# Nanobody variants against an Asp23/Gls24 family protein

The nanobody covers a helix, a neighbouring strand and the adjoining loops of its target, an Asp23/Gls24 family protein from Streptomycetaceae. All structures and binding effects here are computed by a prediction model, not measured in a laboratory.

Target sequence: MIPDRVVARIAARVASTALHRITGPQHPLTDLAAPGAHATAHNGTAQLALSVDLPYPTDITATCRQLQREVTEQVAHLTGLDIGEVMVTVRRLVVAGQPGRVR

Starting nanobody: EVQLVESGGGLVQPGGSLTLSCAASGFTFSSSNMAWYRQAPGKKRELVAYISDTLVIFYMDSVKGRFTISRDNAKNSVYLQMNSLRAEDTAVYYCAKAADGVYRGSESDVAYWGQGTLVTVSS

Structure prediction before any mutation:
């Protein structure tokens, strides 16, 4: 059994990597704080909650849908769990020159 | 026809809590992006919280950690739980169905508005 804390740590790292790939081409100078994550696993299925910064301007809906898809696929692969819902809370929109924490 | 009906507004003391509800009809709720806006006297209507059909959520800075948006697709409803209320949260709160496309938080991103529910935070 993988602890929820470990699933959350994997989800946060996967989300960080995915966000850099998704947003980097349009926002090469914007530093984003590391994503936060929580996970609750029950009966082989995990529910994920991510908290992220996004660069401004961005298509929030399209960016987060892609993030949700990639996190679902990669976390399922790495943990062997089915991934239910991936809730994404956008903490703030970051303008270039406003530093966030990047991991 | 699209209808958004807010309820749950009222008078509350600072530090108190309220839950706003919005019942939606006249469109496919489960595939729609929803939001709460508010308008304080003499101010522009501003985004409070947003929730997409896939559970992408964001909040204005001043309500983070205090307000929680949620949805129940079985009941065609969106909710705003407001905790630790402050005098500056006094406003008319509007349920909104977001227009398709890029969401930037402006009033031009809204396809349909509810009629609003008044929240007054007063000692």
């Amino acid at each position: 059994m993988i602890p929820d804390r470990v699933v959350a740590r994997i989800a946060a790292r996967v989300a960080s990597t995915a966000l850099h790939r998704i947003t980097g081409p349009q926002h090469p100078l914007t530093d984003l704080a590391a994503p936060g994550a929580h996970a609750t696993a029950h009966n082989g299925t995990a529910q994920l909650a991510l908290s992220v910064d996004l660069p401004y301007p961005t298509d929030i809906t399209a960016t987060c849908r892609q993030l949700q898809r990639e996190v679902t696929e990669q976390v399922a692969h790495l943990t062997g769990l089915d991934i239910g819902e991936v809730m994404v809370t956008v903490r703030r929109l970051v303008v270039a020159g406003q530093p966030g924490r990047v991991r | 026809e699209v209808q958004l009906v807010e309820s749950g507004g009222g008078l509350v003391q600072p530090g108190g809590s309220l839950t706003l509800s919005c019942a939606a009809s006249g469109f496919t709720f489960s595939s729609s992006n929803m939001a709460w806006y508010r308008q304080a006297p003499g101010k522009k209507r501003e985004l409070v919280a947003y929730i997409s059909d896939t559970l992408v959520i964001f909040y204005m800075d001043s309500v983070k950690g205090r307000f929680t948006i949620s949805r129940d697709n079985a009941k065609n409803s969106v909710y705003l739980q407001m905790n630790s209320l402050r005098a500056e949260d006094t406003a008319v709160y509007y349920c909104a169905k977001a227009a398709d496309g890029v969401y930037r938080g402006s009033e031009s991103d809204v396809a349909y508005w509810g009629q609003g529910t008044l929240v007054t935070v007063s000692s």

Numbering is sequential along each chain and follows no antibody scheme. At the start, the binder's CDR2 pairs backbone to backbone with the target strand at V88 and V90, and meets the target helix at T61, C64, R65 and Q68. CDR3 reaches the target loop at D59. Each trial edits the template, meaning the best binder so far.

Trial 1. The edit V102→S replaces a CDR3 valine that rests against target D59. It is predicted to enhance affinity and becomes the template. The serine hydrogen-bonds to D59, and a small polar side chain probably suits that carboxylate better than valine's methyl groups do.

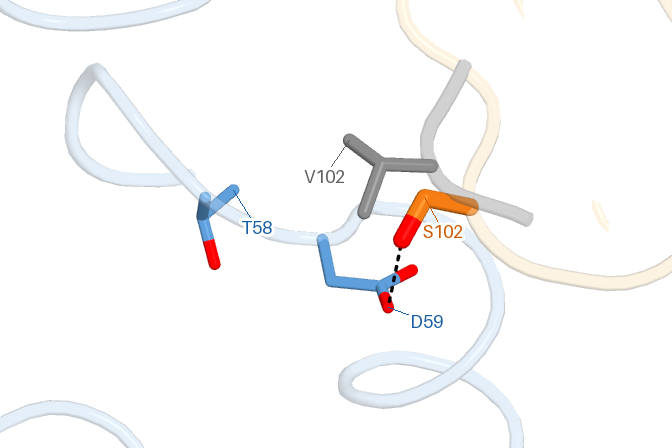
V102→S beside target T58 and D59, with the old side chain gray, the new one orange and target residues blue. Only one of the repeated predictions is pictured each time, with dashes for its possible hydrogen bonds; the text follows the consensus of the predictions, so the two can differ.

Trial 2. R104→Q changes a CDR3 arginine that only grazes target T58 and D59. Predicted affinity is about unchanged, and the template keeps arginine. Glutamine settles against T58, and the tie suggests that the positive charge gains little from the nearby aspartate.

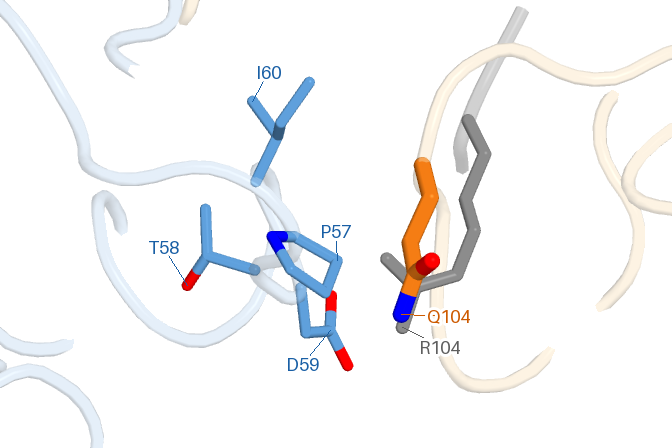
R104→Q with target P57, T58, D59 and I60.

Trial 3. N33→W puts tryptophan in CDR1, where asparagine lightly brushes target T61 and R65. The model suggests poorer binding, so the edit is dropped. The ring lies against T61, while binder Y50 loses its hydrogen bond to that residue. The added bulk may disturb how the binder sits on the helix.

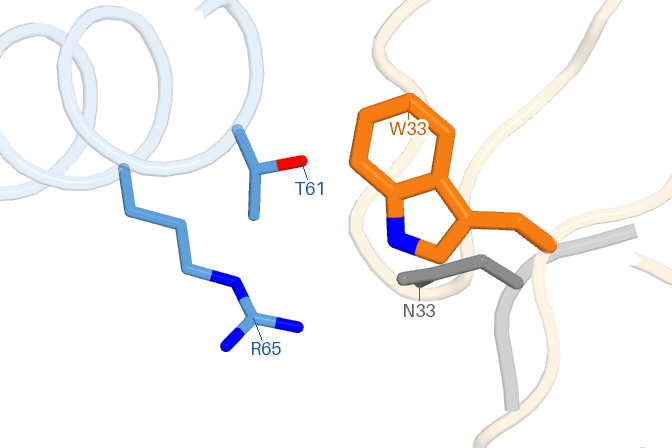
N33→W with target T61 and R65.

Trial 4. L55→N alters a CDR2 leucine that leans on target M87 and pairs its backbone with target V88. Against the template, the variant ranks lower for predicted binding and is set aside. Asparagine keeps the pairing and hydrogen-bonds to target E85, which apparently does not repay the lost hydrophobic contact with methionine.

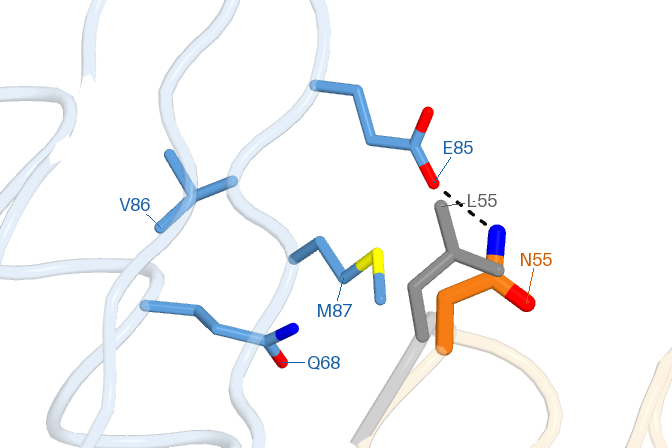
L55→N with target Q68, E85, V86 and M87.

Trial 5. Y103→F removes the hydroxyl from a CDR3 tyrosine in marginal contact with target D59, I60 and T61. The predicted outcome is a gain of affinity, and the edit is carried forward. The residue's backbone now hydrogen-bonds to D59 and to the backbone of I60. A less polar ring may let the loop sit closer.

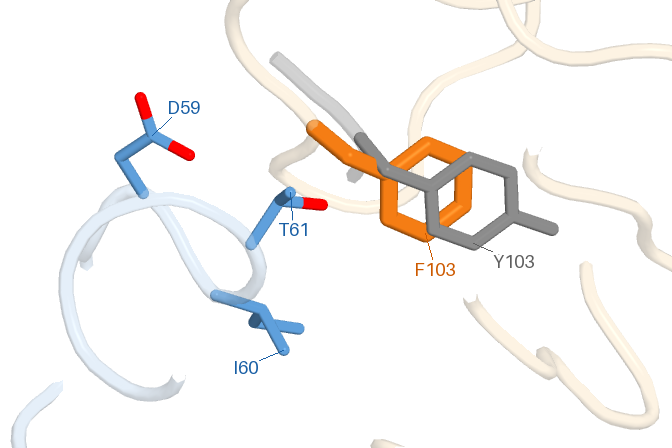
Y103→F with target D59, I60 and T61.

Trial 6. S102→R replaces the serine that hydrogen-bonds to target D59. The model classes it as affinity-reducing, and serine stays. Arginine lies against D59 without forming a salt bridge, and binder F103 loses its backbone bond to that residue. Despite its complementary charge, arginine is probably too large here.

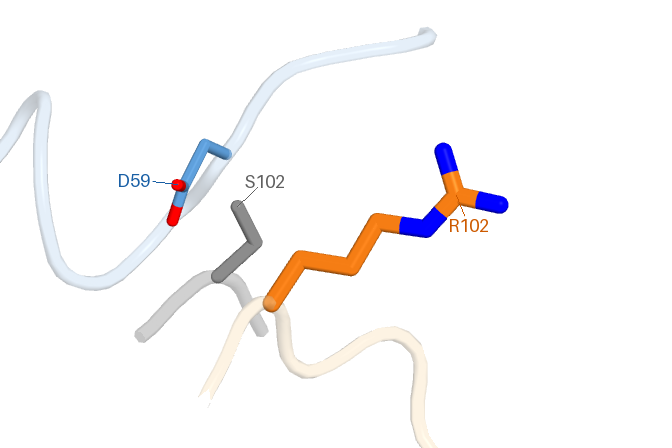
S102→R with target D59.

Trial 7. T54→S/F103→H changes both a CDR2 threonine hydrogen-bonded to target Q68 and the phenylalanine whose backbone holds target D59 and I60. Predicted affinity is greatly reduced, and neither edit is kept. Serine preserves the Q68 bonds, but histidine gives up the loop bonds and only skims target T61. Binder Y50 and F58 also lose contacts, although packing along the target strand increases. Histidine seems the likelier cause, but neither edit is tested alone.

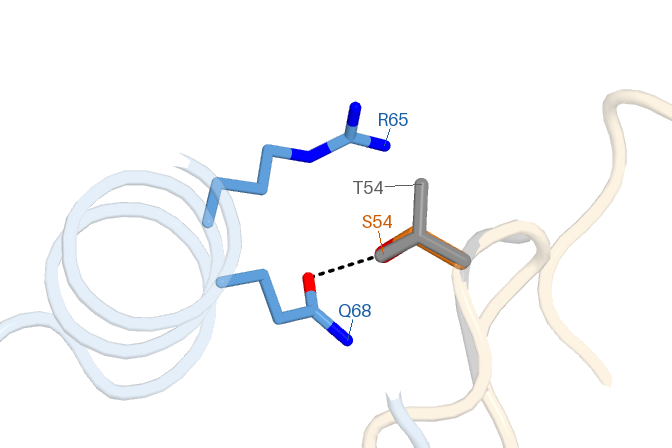
T54→S with target R65 and Q68.

Trial 8. D53→E/F58→E alters two CDR2 residues: an aspartate salt-bridged to target R65, and a phenylalanine lying on target V90 and L93. The calculation suggests much poorer binding, so the template stands. The salt bridge disappears, binder E58 keeps only V90, and hydrogen bonds to target D59 and T61 are lost, despite extra strand packing nearby. Both a misplaced carboxylate and a charge on a hydrophobic patch could contribute.

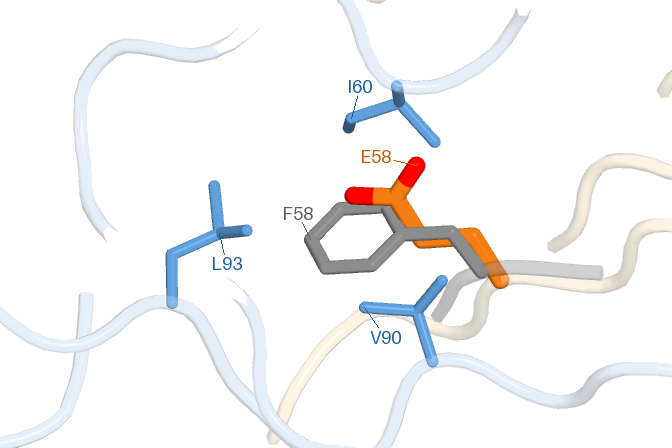
F58→E with target I60, V90 and L93.

Trial 9. G101→L adds a side chain to a CDR3 glycine that scarcely reaches target T61. The variant ranks about level with the template for predicted binding and is not adopted. Leucine makes only glancing contact with target D59, T61 and A62, so it probably buries little surface. Binder S102 loses its bond to D59 at no evident net cost.

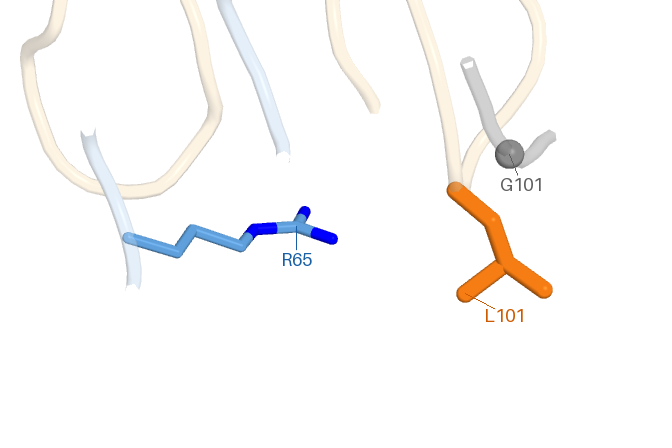
G101→L with target R65.

Trial 10. Y50→I replaces the CDR2 tyrosine that hydrogen-bonds to target T61. The prediction is essentially no change in affinity, and tyrosine remains. Isoleucine hardly meets target I60, while binder F103 gains packing and a backbone bond with T61. The tyrosine's bond seems dispensable, perhaps because CDR3 compensates.

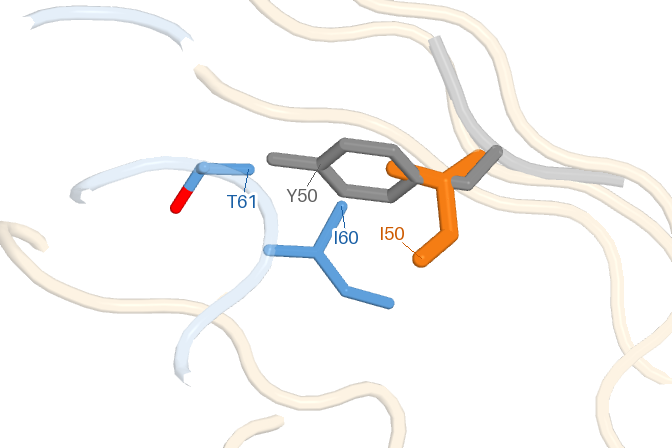
Y50→I with target I60 and T61.

Trial 11. V56→I/I57→L edits the middle of CDR2. The valine touches target C64, while the isoleucine rests on target M87 and pairs with the backbone of V88 and V90. The pair is classed as affinity-enhancing by the model and enters the template. Binder I56 spans target T61, C64, R65 and Q68, binder L57 adds target T89, and binder F58 reaches target I60. Fuller packing probably helps, though the credit cannot be divided.

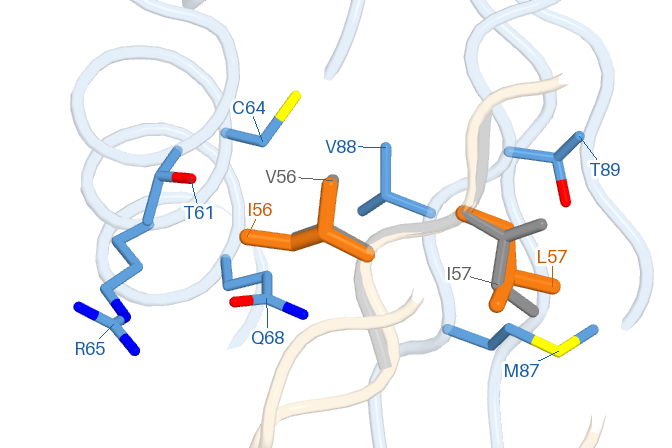
V56→I/I57→L with target T61, C64, R65, Q68, M87, V88 and T89.

Trial 12. I56→T puts a smaller, polar residue in place of the isoleucine spanning target T61, C64, R65 and Q68. Modelled affinity is about the same, and isoleucine stays. Threonine keeps only C64, binder N33 loses a hydrogen bond to R65, and binder L57 and F58 lose some packing. Binder S102 gains contact with target D59, but the contacts do not readily explain the tie.

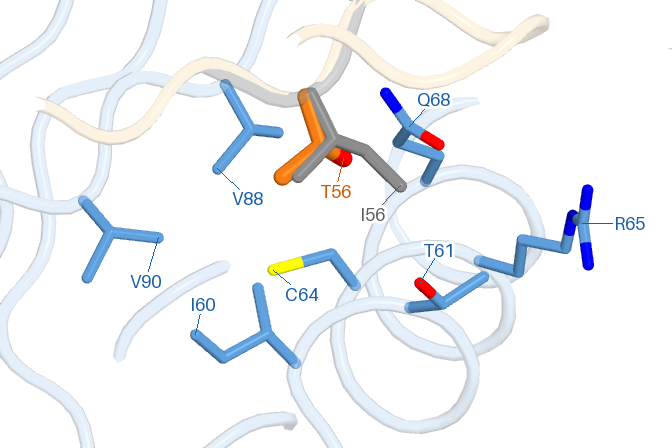
I56→T with target I60, T61, C64, R65, Q68, V88 and V90.

Trial 13. I56→V/Y59→N shortens that same helix-facing isoleucine and replaces a CDR2 tyrosine with no stable target contact in this template. The model points to much poorer binding, and both edits are dropped. Valine keeps only target C64, and asparagine finds no steady partner. Similar contact losses are tolerated in trial 12, so the tyrosine may matter, possibly by supporting the binder's own fold, but its edit is not isolated.

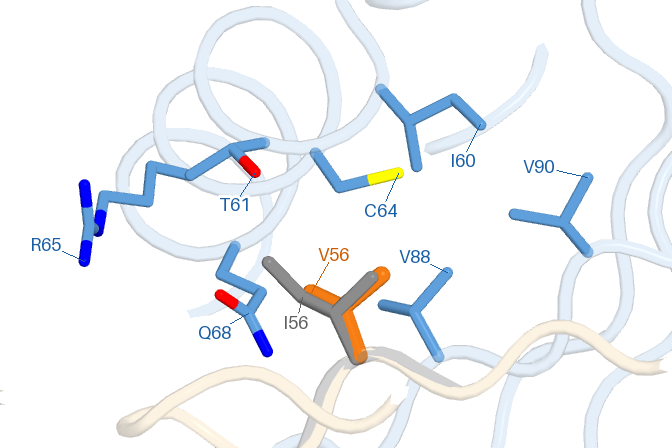
I56→V with target I60, T61, C64, R65, Q68, V88 and V90.

Trial 14. N33→S/L55→I changes the asparagine now hydrogen-bonded to target R65 and the leucine on target M87 and V88. The variant ranks far below the template for predicted binding and is discarded. Serine makes no lasting contact. Isoleucine retains the leucine's partners, but its neighbour I56 loses target T61 and R65. The missing bond, the new branching near the backbone, or both may loosen the fit to the helix.

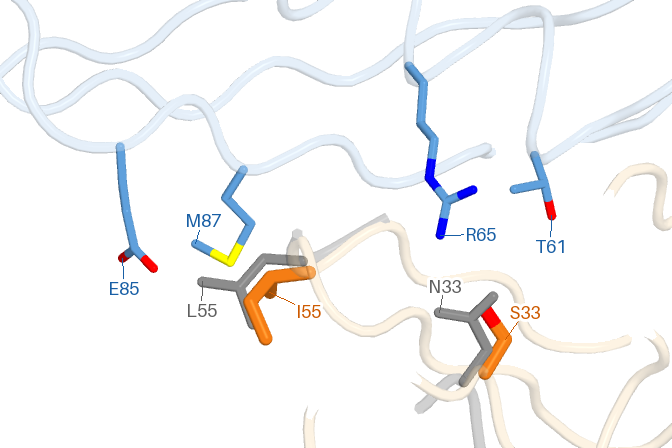
N33→S/L55→I with target T61, R65, E85 and M87.

Trial 15. L57→H replaces the leucine that covers target M87 and T89 and pairs with the target strand. A loss of affinity is predicted, so leucine is retained. Histidine keeps the pairing and M87 but loses T89, and binder I56 slips off target T61 and R65, although framework K64 gains packing on target R91. A flat, polar ring probably fits this strand face less well than an aliphatic chain.

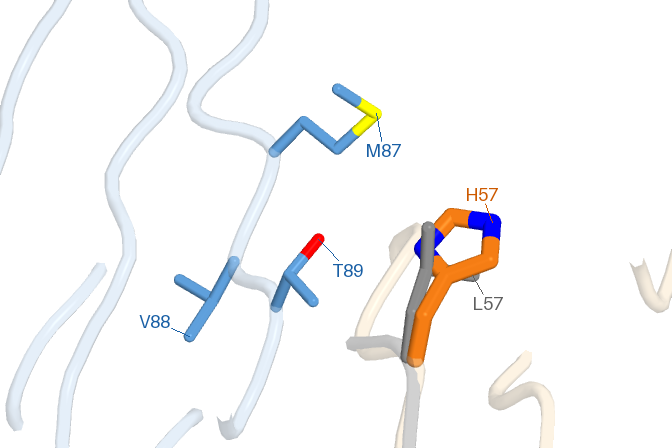
L57→H with target M87, V88 and T89.

Trial 16. I56→M substitutes a longer, unbranched side chain for the isoleucine on target T61, C64, R65 and Q68. The model classes the edit as affinity-enhancing, and it is kept. Methionine touches target I60, T61, C64 and V90, bridging helix and strand. Binder N33 and Y50 lose their hydrogen bonds to the helix, and nearby packing shifts. Methionine's flexible reach probably fills space that valine, threonine and isoleucine cannot.

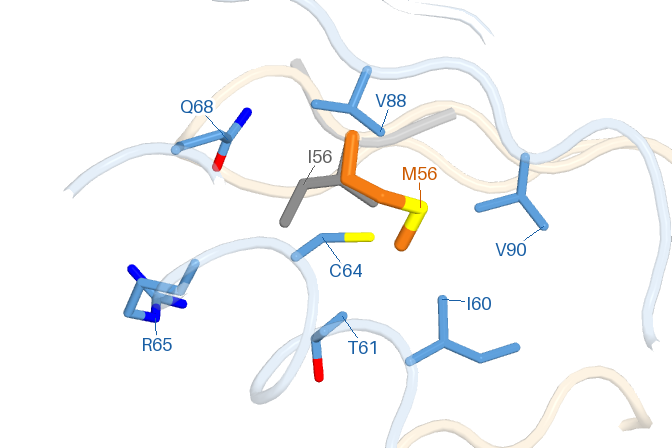
I56→M with target I60, T61, C64, R65, Q68, V88 and V90.

The best design overall carries V56→M/I57→L/V102→S/Y103→F. It ranks far above the start for predicted binding, and its interface is modelled with confidence.

Final nanobody: EVQLVESGGGLVQPGGSLTLSCAASGFTFSSSNMAWYRQAPGKKRELVAYISDTLMLFYMDSVKGRFTISRDNAKNSVYLQMNSLRAEDTAVYYCAKAADGSFRGSESDVAYWGQGTLVTVSS

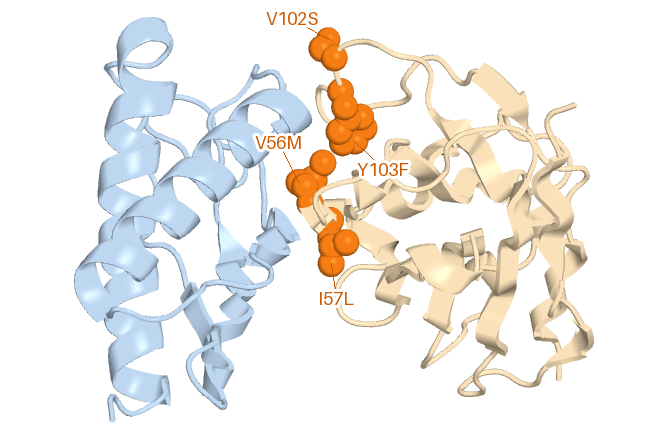
The final complex, with the target pale blue, the binder pale orange and side chains that differ from the start as orange spheres.

The predictions favor a binder whose CDR2 pairs with target V88 and V90 through the backbone of positions 55 and 57, with hydrophobic side chains around that pairing. Leucines at both positions cover target M87, methionine at 56 reaches between helix and strand, and F58 lies on target I60, V90 and L93. Binder D53 and T54 supply polar contacts to target R65 and Q68, though these two, like F58, are only edited in pairs. In CDR3, the predictions favor a small polar residue at 102 and phenylalanine at 103, close against target D59 and I60. Binder positions 50, 101 and 104 tolerate the one substitution tried at each.

The predictions argue against bulk at binder positions 33 and 102, and against polar replacements at 55 and 57, even when a new contact appears. With less certainty, the paired edits also warn against glutamate at 53 or 58, histidine at 103, serine at 33 combined with isoleucine at 55, and removing the tyrosine at 59.